Designing a helical minibinder against Thiaminase-2

The site on Thiaminase-2 from Pseudomonadota poses a problem of mixed chemistry. Its helices display aromatic and aliphatic side chains interrupted by charged ones, so a binder must cover oily surface while accommodating groups that are costly to take out of water. The binder here has 74 residues and two helices.

Target sequence: MTHPLFDTGFYGRLRQQAGSQWHAYIKHDFVRQLGQGTLPPAAFRHYLTQDYLFLLHFARAWGLLISKLSEPAALRSATASLNAIVSELPLHQAYCQQWGISEAAMASEPEAVETLNYTRYVLDVGHTGDALELLTALMPCVAGLC

Starting binder sequence: MSKEFVAELIQIFKDMIAEDKRMVEIYENMKGGGMLETIIKIQILRHKNGIRFFKFTLALLLKKQREQDARAAQ

Structure prediction before any mutation:
Amino acid sequence: MTHPLFDTGFYGRLRQQAGSQWHAYIKHDFVRQLGQGTLPPAAFRHYLTQDYLFLLHFARAWGLLISKLSEPAALRSATASLNAIVSELPLHQAYCQQWGISEAAMASEPEAVETLNYTRYVLDVGHTGDALELLTALMPCVAGLC
Amino acid sequence: MSKEFVAELIQIFKDMIAEDKRMVEIYENMKGGGMLETIIKIQILRHKNGIRFFKFTLALLLKKQREQDARAAQ
Repeated sequence: MTHPLFDTGFYGRLRQQAGSQWHAYIKHDFVRQLGQGTLPPAAFRHYLTQDYLFLLHFARAWGLLISKLSEPAALRSATASLNAIVSELPLHQAYCQQWGISEAAMASEPEAVETLNYTRYVLDVGHTGDALELLTALMPCVAGLC
Repeated sequence: MSKEFVAELIQIFKDMIAEDKRMVEIYENMKGGGMLETIIKIQILRHKNGIRFFKFTLALLLKKQREQDARAAQ
């Protein structure tokens, strides 16, 4: 059950928008084709490249979070989380490298419009809000709705 | 943030931690090569990082809830 403010607020609109891009039906076909060995390599490369770009943005947002923390334990924990995020990147790089795609090429790939909209929202909250507001804005993507 | 929103987020984040733990277990028991192996590795890390994210934020939400409850008791 959601509070009415969730349904009409920016958070509610973000959930709706993120849901349309990561619709469960599309994920079902992706996973099915992957398990059957029928997923086109170009589709897999596209997925990995977009996920790579997302992780770069997510890491930057986490940097903004760290700048809002003052307690040493929170700083240590948030720094460990940032390290964990960037530690995912080698998996994407290693796979795409096998296809002759450099890290520079991955980083320069065009982003989906929905990704740009979400990234702009998160950065705005990161510059105008407190730590908890930023963490709440980041939640949909951590929950897999991006 | 309203007390109702904070309470709702607390419950959501508890549920997400449980779901991420379940997903880690599922992927750790999966087998595959090629593209499937790559996705399995990514998903394990992603869900483990999700647990870290939700636990970190849950601690802040619980602190916020205690502050709100204390203010309401004044």

All structures are computed models of the two proteins together, and every binding outcome is a prediction drawn from them, not a measurement. Each mutant is made from and compared with the working design, the best so far, which at first is the starting binder.

1. Problem: What does E4K/T57M, with one substitution in each helix, do to predicted affinity? Solution: It changes little, and neither substitution is kept. Binder position 4 has no stable contact either way. M57 retains threonine's contact with target L135 and reaches W62 and V142, but the pose shifts and binder F53 trades target L135, L138 and M139 for F58, S81 and I85. These changes may cancel.

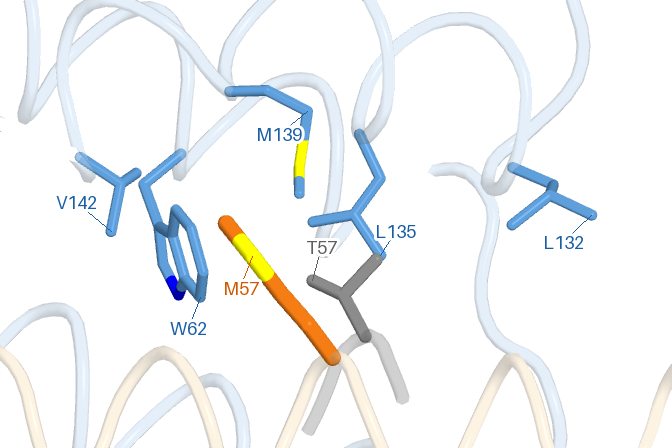
T57M is shown near target W62, L135 and V142, with the old side chain in gray, the new one in orange and target residues in blue. In every panel, a dashed line is a polar contact in that particular model; the text goes by what most predictions agree on, which may be fewer bonds.

2. Problem: How does N49R/K64D in helix 2 fare? Solution: It brings a predicted gain and becomes the working design. Binder N49 hydrogen-bonds to target E88 and the backbone of A84, whereas R49 forms a salt bridge with E88 and lies against L55. Binder position 64 touches target L132 either way. The pose shifts, and binder R46 loses its salt bridge to target D51. Arginine's reach and charge plausibly help, but neither substitution is tested alone.

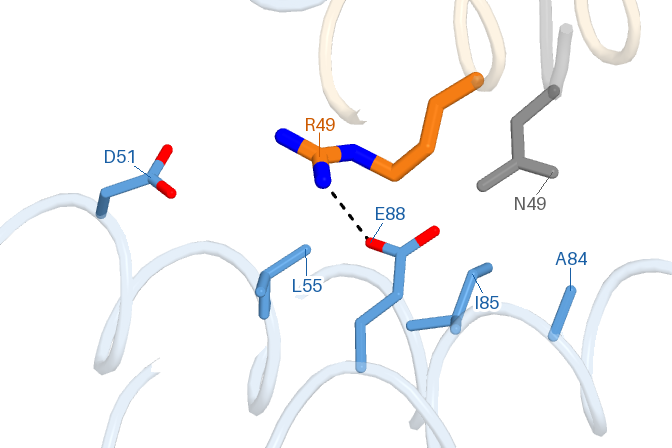
N49R appears with target L55, A84 and E88.

3. Problem: Does I12V in helix 1 alter the ranking? Solution: The mutant scores level with the working design and is set aside. Isoleucine touches target R15, while the shorter valine meets target F6, apparently an even exchange.

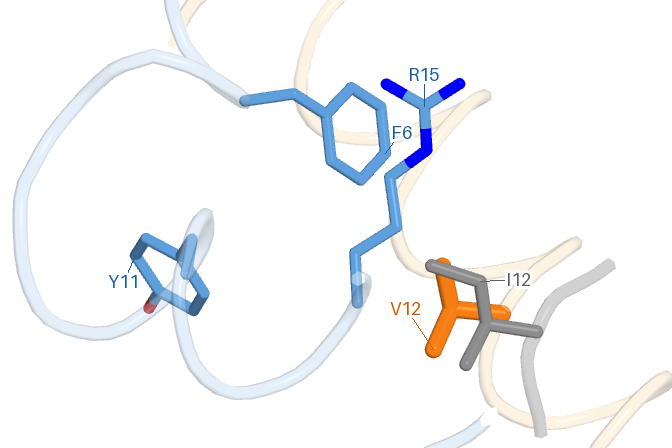
I12V is drawn beside target F6, Y11 and R15.

4. Problem: What follows from M23S, which puts a small polar residue in helix 1? Solution: It is predicted to be tolerated, but is not kept. Methionine only grazes target H28 and serine finds no lasting partner, so there seems to be little interface to lose.

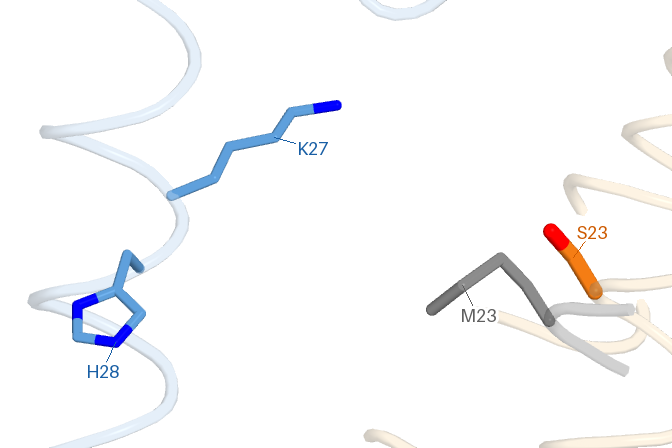
M23S is shown with target K27 and H28.

5. Problem: How does T38V in helix 2 compare? Solution: Expected affinity is about the same, and threonine stays. Both side chains rest against target F44 and Y95, suggesting that their shared branched shape matters more than the hydroxyl.

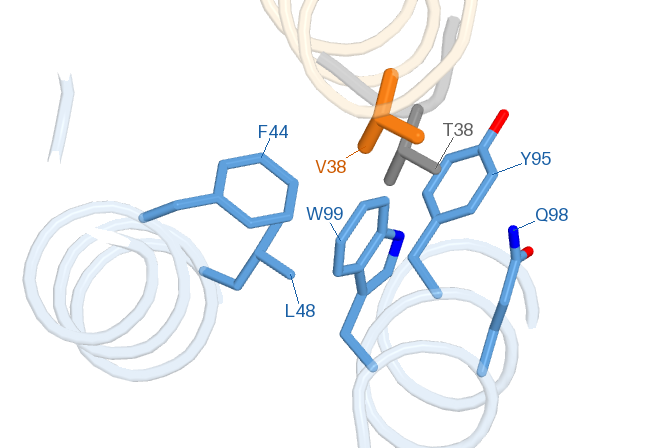
T38V is pictured among target F44, Y95 and W99.

6. Problem: What is the effect of Y27L in helix 1? Solution: The prediction is neutral, so tyrosine remains. Its ring merely brushes target V31, and leucine makes no persistent contact. Elsewhere, binder T38 gains a hydrogen bond to target W99 and binder R46 regains its salt bridge to target D51, without evident benefit.

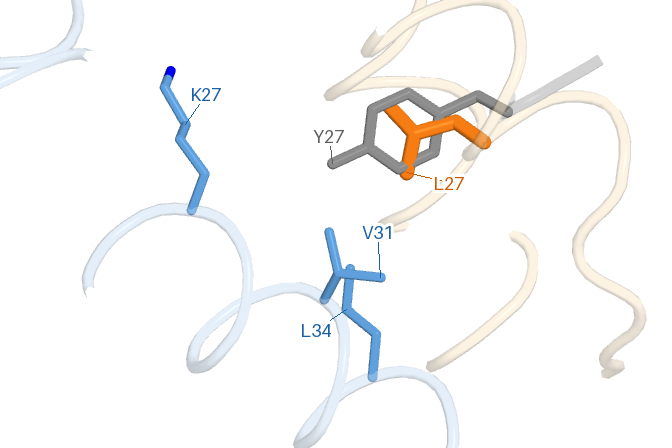
Y27L appears near target K27, V31 and L34.

7. Problem: Where does L60M, late in helix 2, rank? Solution: It ties with the working design, which stands. Leucine contacts target A131 and L132, while the more flexible methionine contacts L69 and L135. One hydrophobic patch seems as useful as the other.

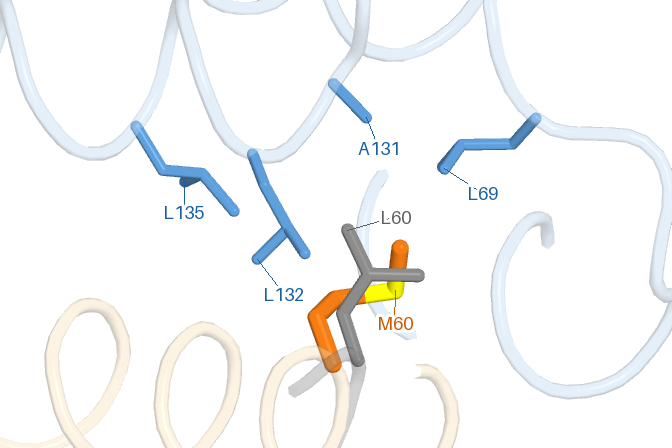
L60M is drawn with target L69, A131, L132 and L135.

8. Problem: What happens with I39Y, which places an aromatic ring early in helix 2? Solution: It is expected to enhance affinity and is carried forward. Tyrosine preserves isoleucine's contacts with target F30, L34 and F44 and reaches Y47, which isoleucine touches in the starting binder but not in the working design. The larger ring probably fills this aromatic patch better, although contacts elsewhere also rearrange.

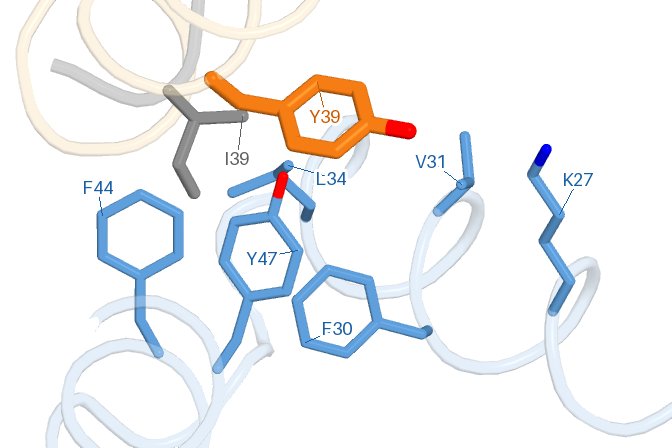
I39Y is shown among target F30, L34, F44 and Y47.

9. Problem: How does I12V/Y39F perform? Solution: Neither a gain nor a loss is predicted, and the pair is dropped. Binder F39 meets the same target residues as tyrosine, implying that the ring matters more than its hydroxyl. Binder I12 now lacks a stable partner, and valine's new contacts with target L5 and F6 bring no apparent advantage.

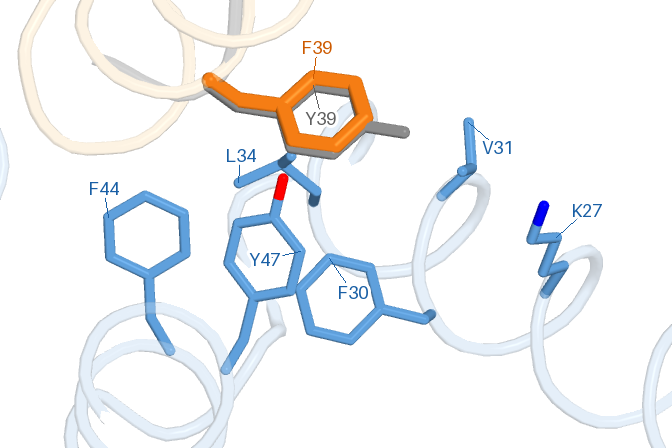
Y39F is pictured with target F30, L34, F44 and Y47.

10. Problem: What does I12V do alone, now that the binder carries Y39? Solution: It is predicted to be tolerated, and isoleucine stays. Valine touches target H3, where isoleucine has no regular contact. Its partners vary between mutants, which suggests a loosely fitted edge of the interface.

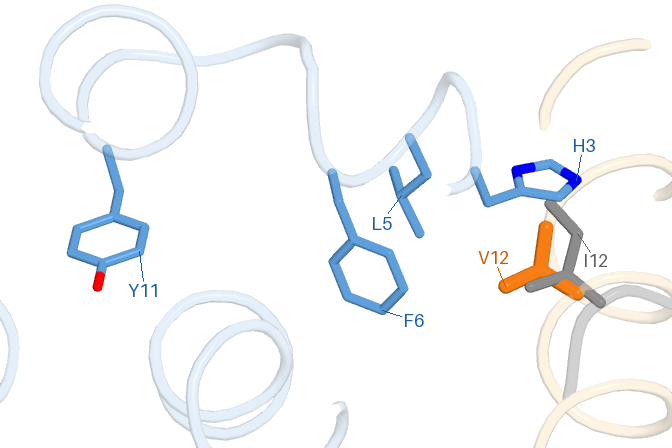
I12V appears alongside target H3, L5, F6 and Y11.

11. Problem: Does F5L/I12V, shrinking two side chains in helix 1, move the prediction? Solution: It scores about the same and is not adopted. Binder F5 lies against target L5 and F6, contacts that leucine gives up, and position 12 is unengaged before and after. Binder M1 and L61 pick up target L132, and binder F56 picks up target W62, perhaps compensating.

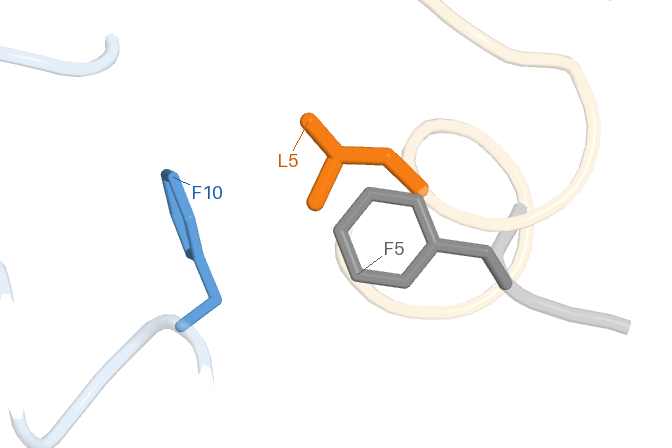
F5L is shown near target F10, with the old binder laid onto the new pose.

12. Problem: How does T38V fare next to binder Y39? Solution: Predicted affinity holds steady, and threonine is retained. Either residue again contacts target F44 and Y95, so the neighboring ring seems to create no preference between them.

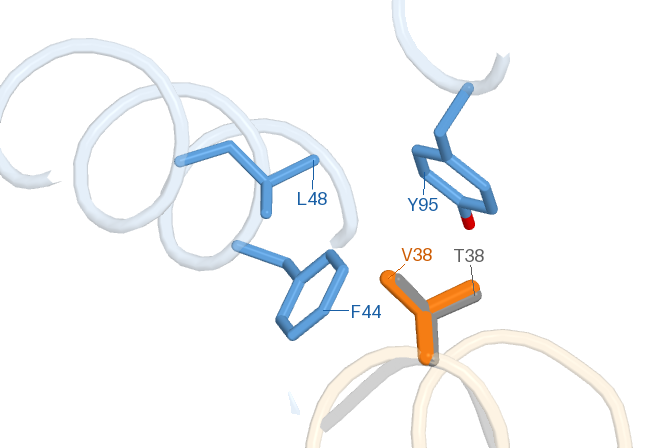
T38V is drawn beside target F44, L48 and Y95.

13. Problem: What comes of L9I, an exchange of isomers in helix 1? Solution: The mutant ranks alongside the working design and does not replace it. Moving the branch point transfers contact from target L5 to F6 and Y11, presumably burying comparable hydrophobic surface.

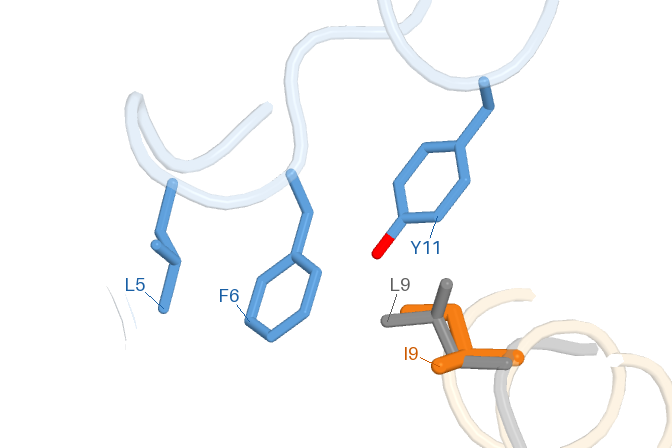
L9I appears with target L5, F6 and Y11.

14. Problem: What is expected of L9M/R46G, which alters both helices? Solution: It is predicted to be tolerated, though neither substitution is kept. Binder M9 loses leucine's contact with target L5. Binder R46 sits near the similarly positive target K27, whereas glycine only skims target E88. Relief of repulsion may offset the lost packing and glycine's poor helix propensity, but the pair does not separate these effects.

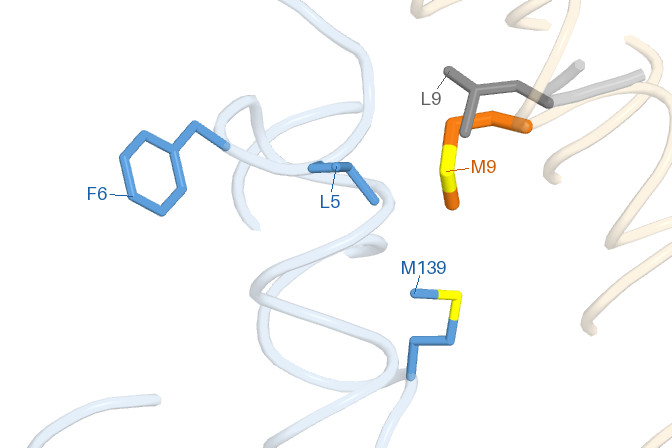
L9M is pictured near target L5, F6 and M139.

15. Problem: How does Q43R/F54M in helix 2 compare? Solution: It scores below the working design and is discarded. Binder Q43 hydrogen-bonds to target Y47, which arginine hardly reaches. Binder F54 contacts target M139 and V142, while methionine keeps only V142. Among other shifts, binder Y39 loses target F44. From this mutant alone, either substitution could be responsible.

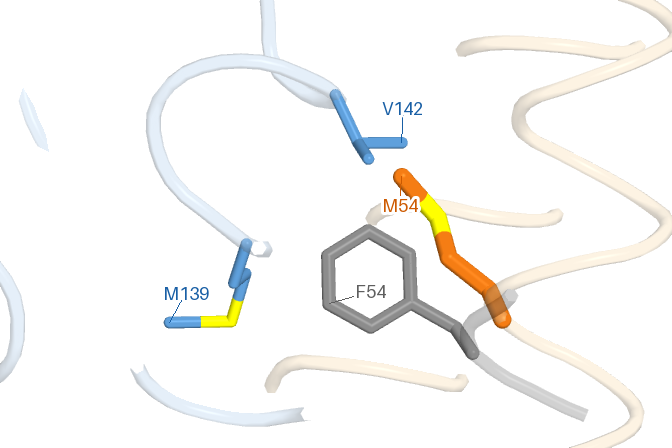
F54M is shown with target M139 and V142.

16. Problem: What does Q43R do by itself? Solution: Expected affinity is essentially unchanged, and glutamine stays. The hydrogen bond to target Y47 again disappears, so it seems dispensable. The preceding predicted loss therefore points to F54M, alone or in combination with Q43R, perhaps because methionine covers the hydrophobic surface less well than a ring.

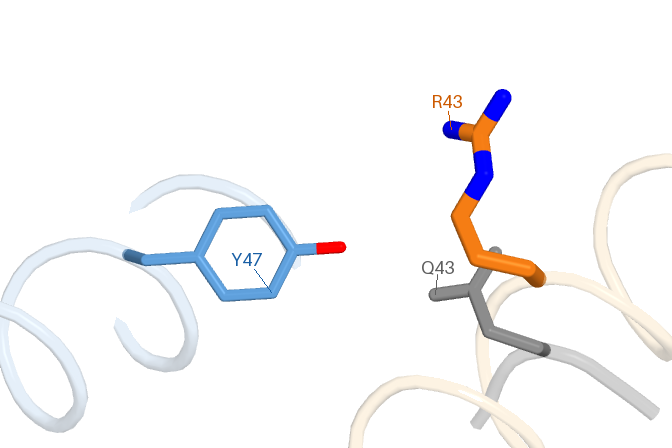
Q43R is drawn next to target Y47.

17. Problem: What results from F13S, which replaces a ring in helix 1 with a small polar group? Solution: It is predicted to be advantageous and joins the working design. Phenylalanine presses against target M139, which serine scarcely touches. Binder L9 moves from target L5 to M139, while binder F5 gains target T136 and binder M1 gains target L132. Binder M35 and Y39 lose target L39 and F44, respectively. Serine's own contacts do not explain the result, but removing bulk may let helix 1 settle more favorably.

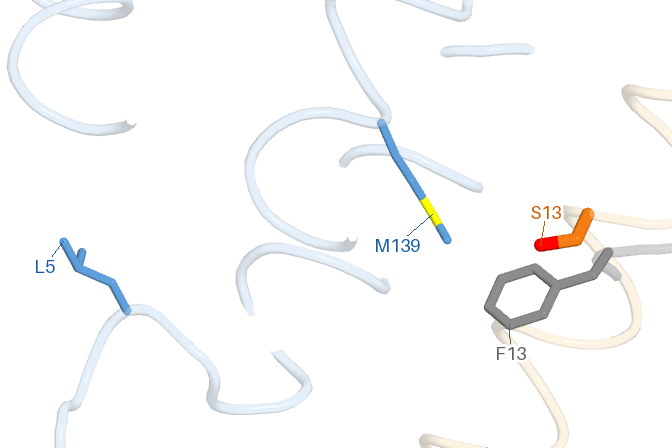
F13S appears beside target L5 and M139.

18. Problem: Where does K63R, late in helix 2, rank? Solution: It scores on a par with the working design, so lysine remains. Arginine turns a glancing contact with target E71 into a salt bridge. That glutamate lies in a loop, where mobility and competition from water may make an ion pair worth little.

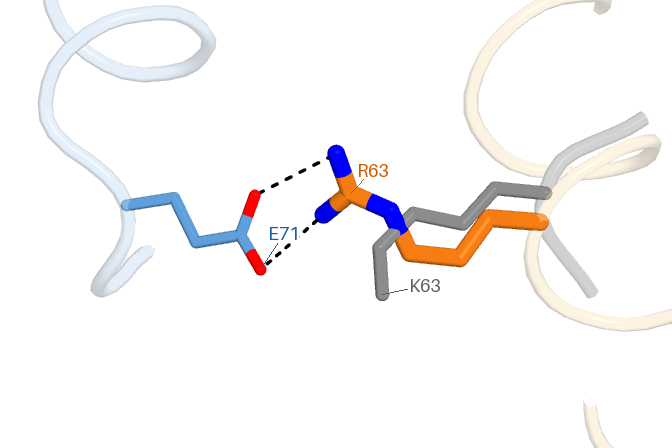
K63R is shown with target E71.

The best design overall is mutant 17, which carries F13S/I39Y/N49R/K64D. It scores far above the starting binder, and its interface is predicted with confidence.

Final binder sequence: MSKEFVAELIQISKDMIAEDKRMVEIYENMKGGGMLETYIKIQILRHKRGIRFFKFTLALLLKDQREQDARAAQ

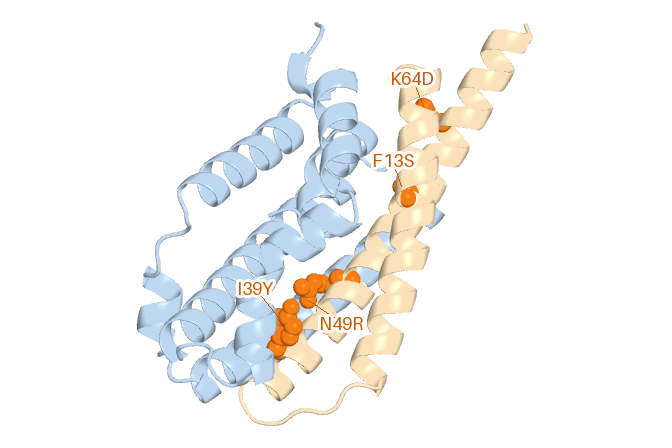
The whole final complex is shown with the target in pale blue, the binder in pale orange and the side chains that differ from the start as orange spheres.

The predictions favor a binder whose helix 2 presents two hydrophobic clusters with positive charge between them. In the first, an aromatic ring at binder position 39, either tyrosine or phenylalanine, meets target F30, L34 and Y47, supported by binder M35, L36, I42 and a threonine or valine at 38. In the middle, binder R49 and R52 pair with target E88, although R49 is favored only as tested together with D64. In the second cluster, binder F53, F54 and F56 cover the surface around target W62, L135, M139 and V142. The case for binder F53 and F56 rests on modeled contacts alone, since neither is varied.

On helix 1, the predictions favor a small serine over phenylalanine at position 13 and accept several hydrophobic residues at 5, 9 and 12. The things to avoid are restoring the ring at binder position 13 and replacing the ring at 54 with methionine, at least alongside R43. An added contact is not reason enough to keep a substitution, since extra packing or a new salt bridge at the margins often leaves predicted affinity where it is.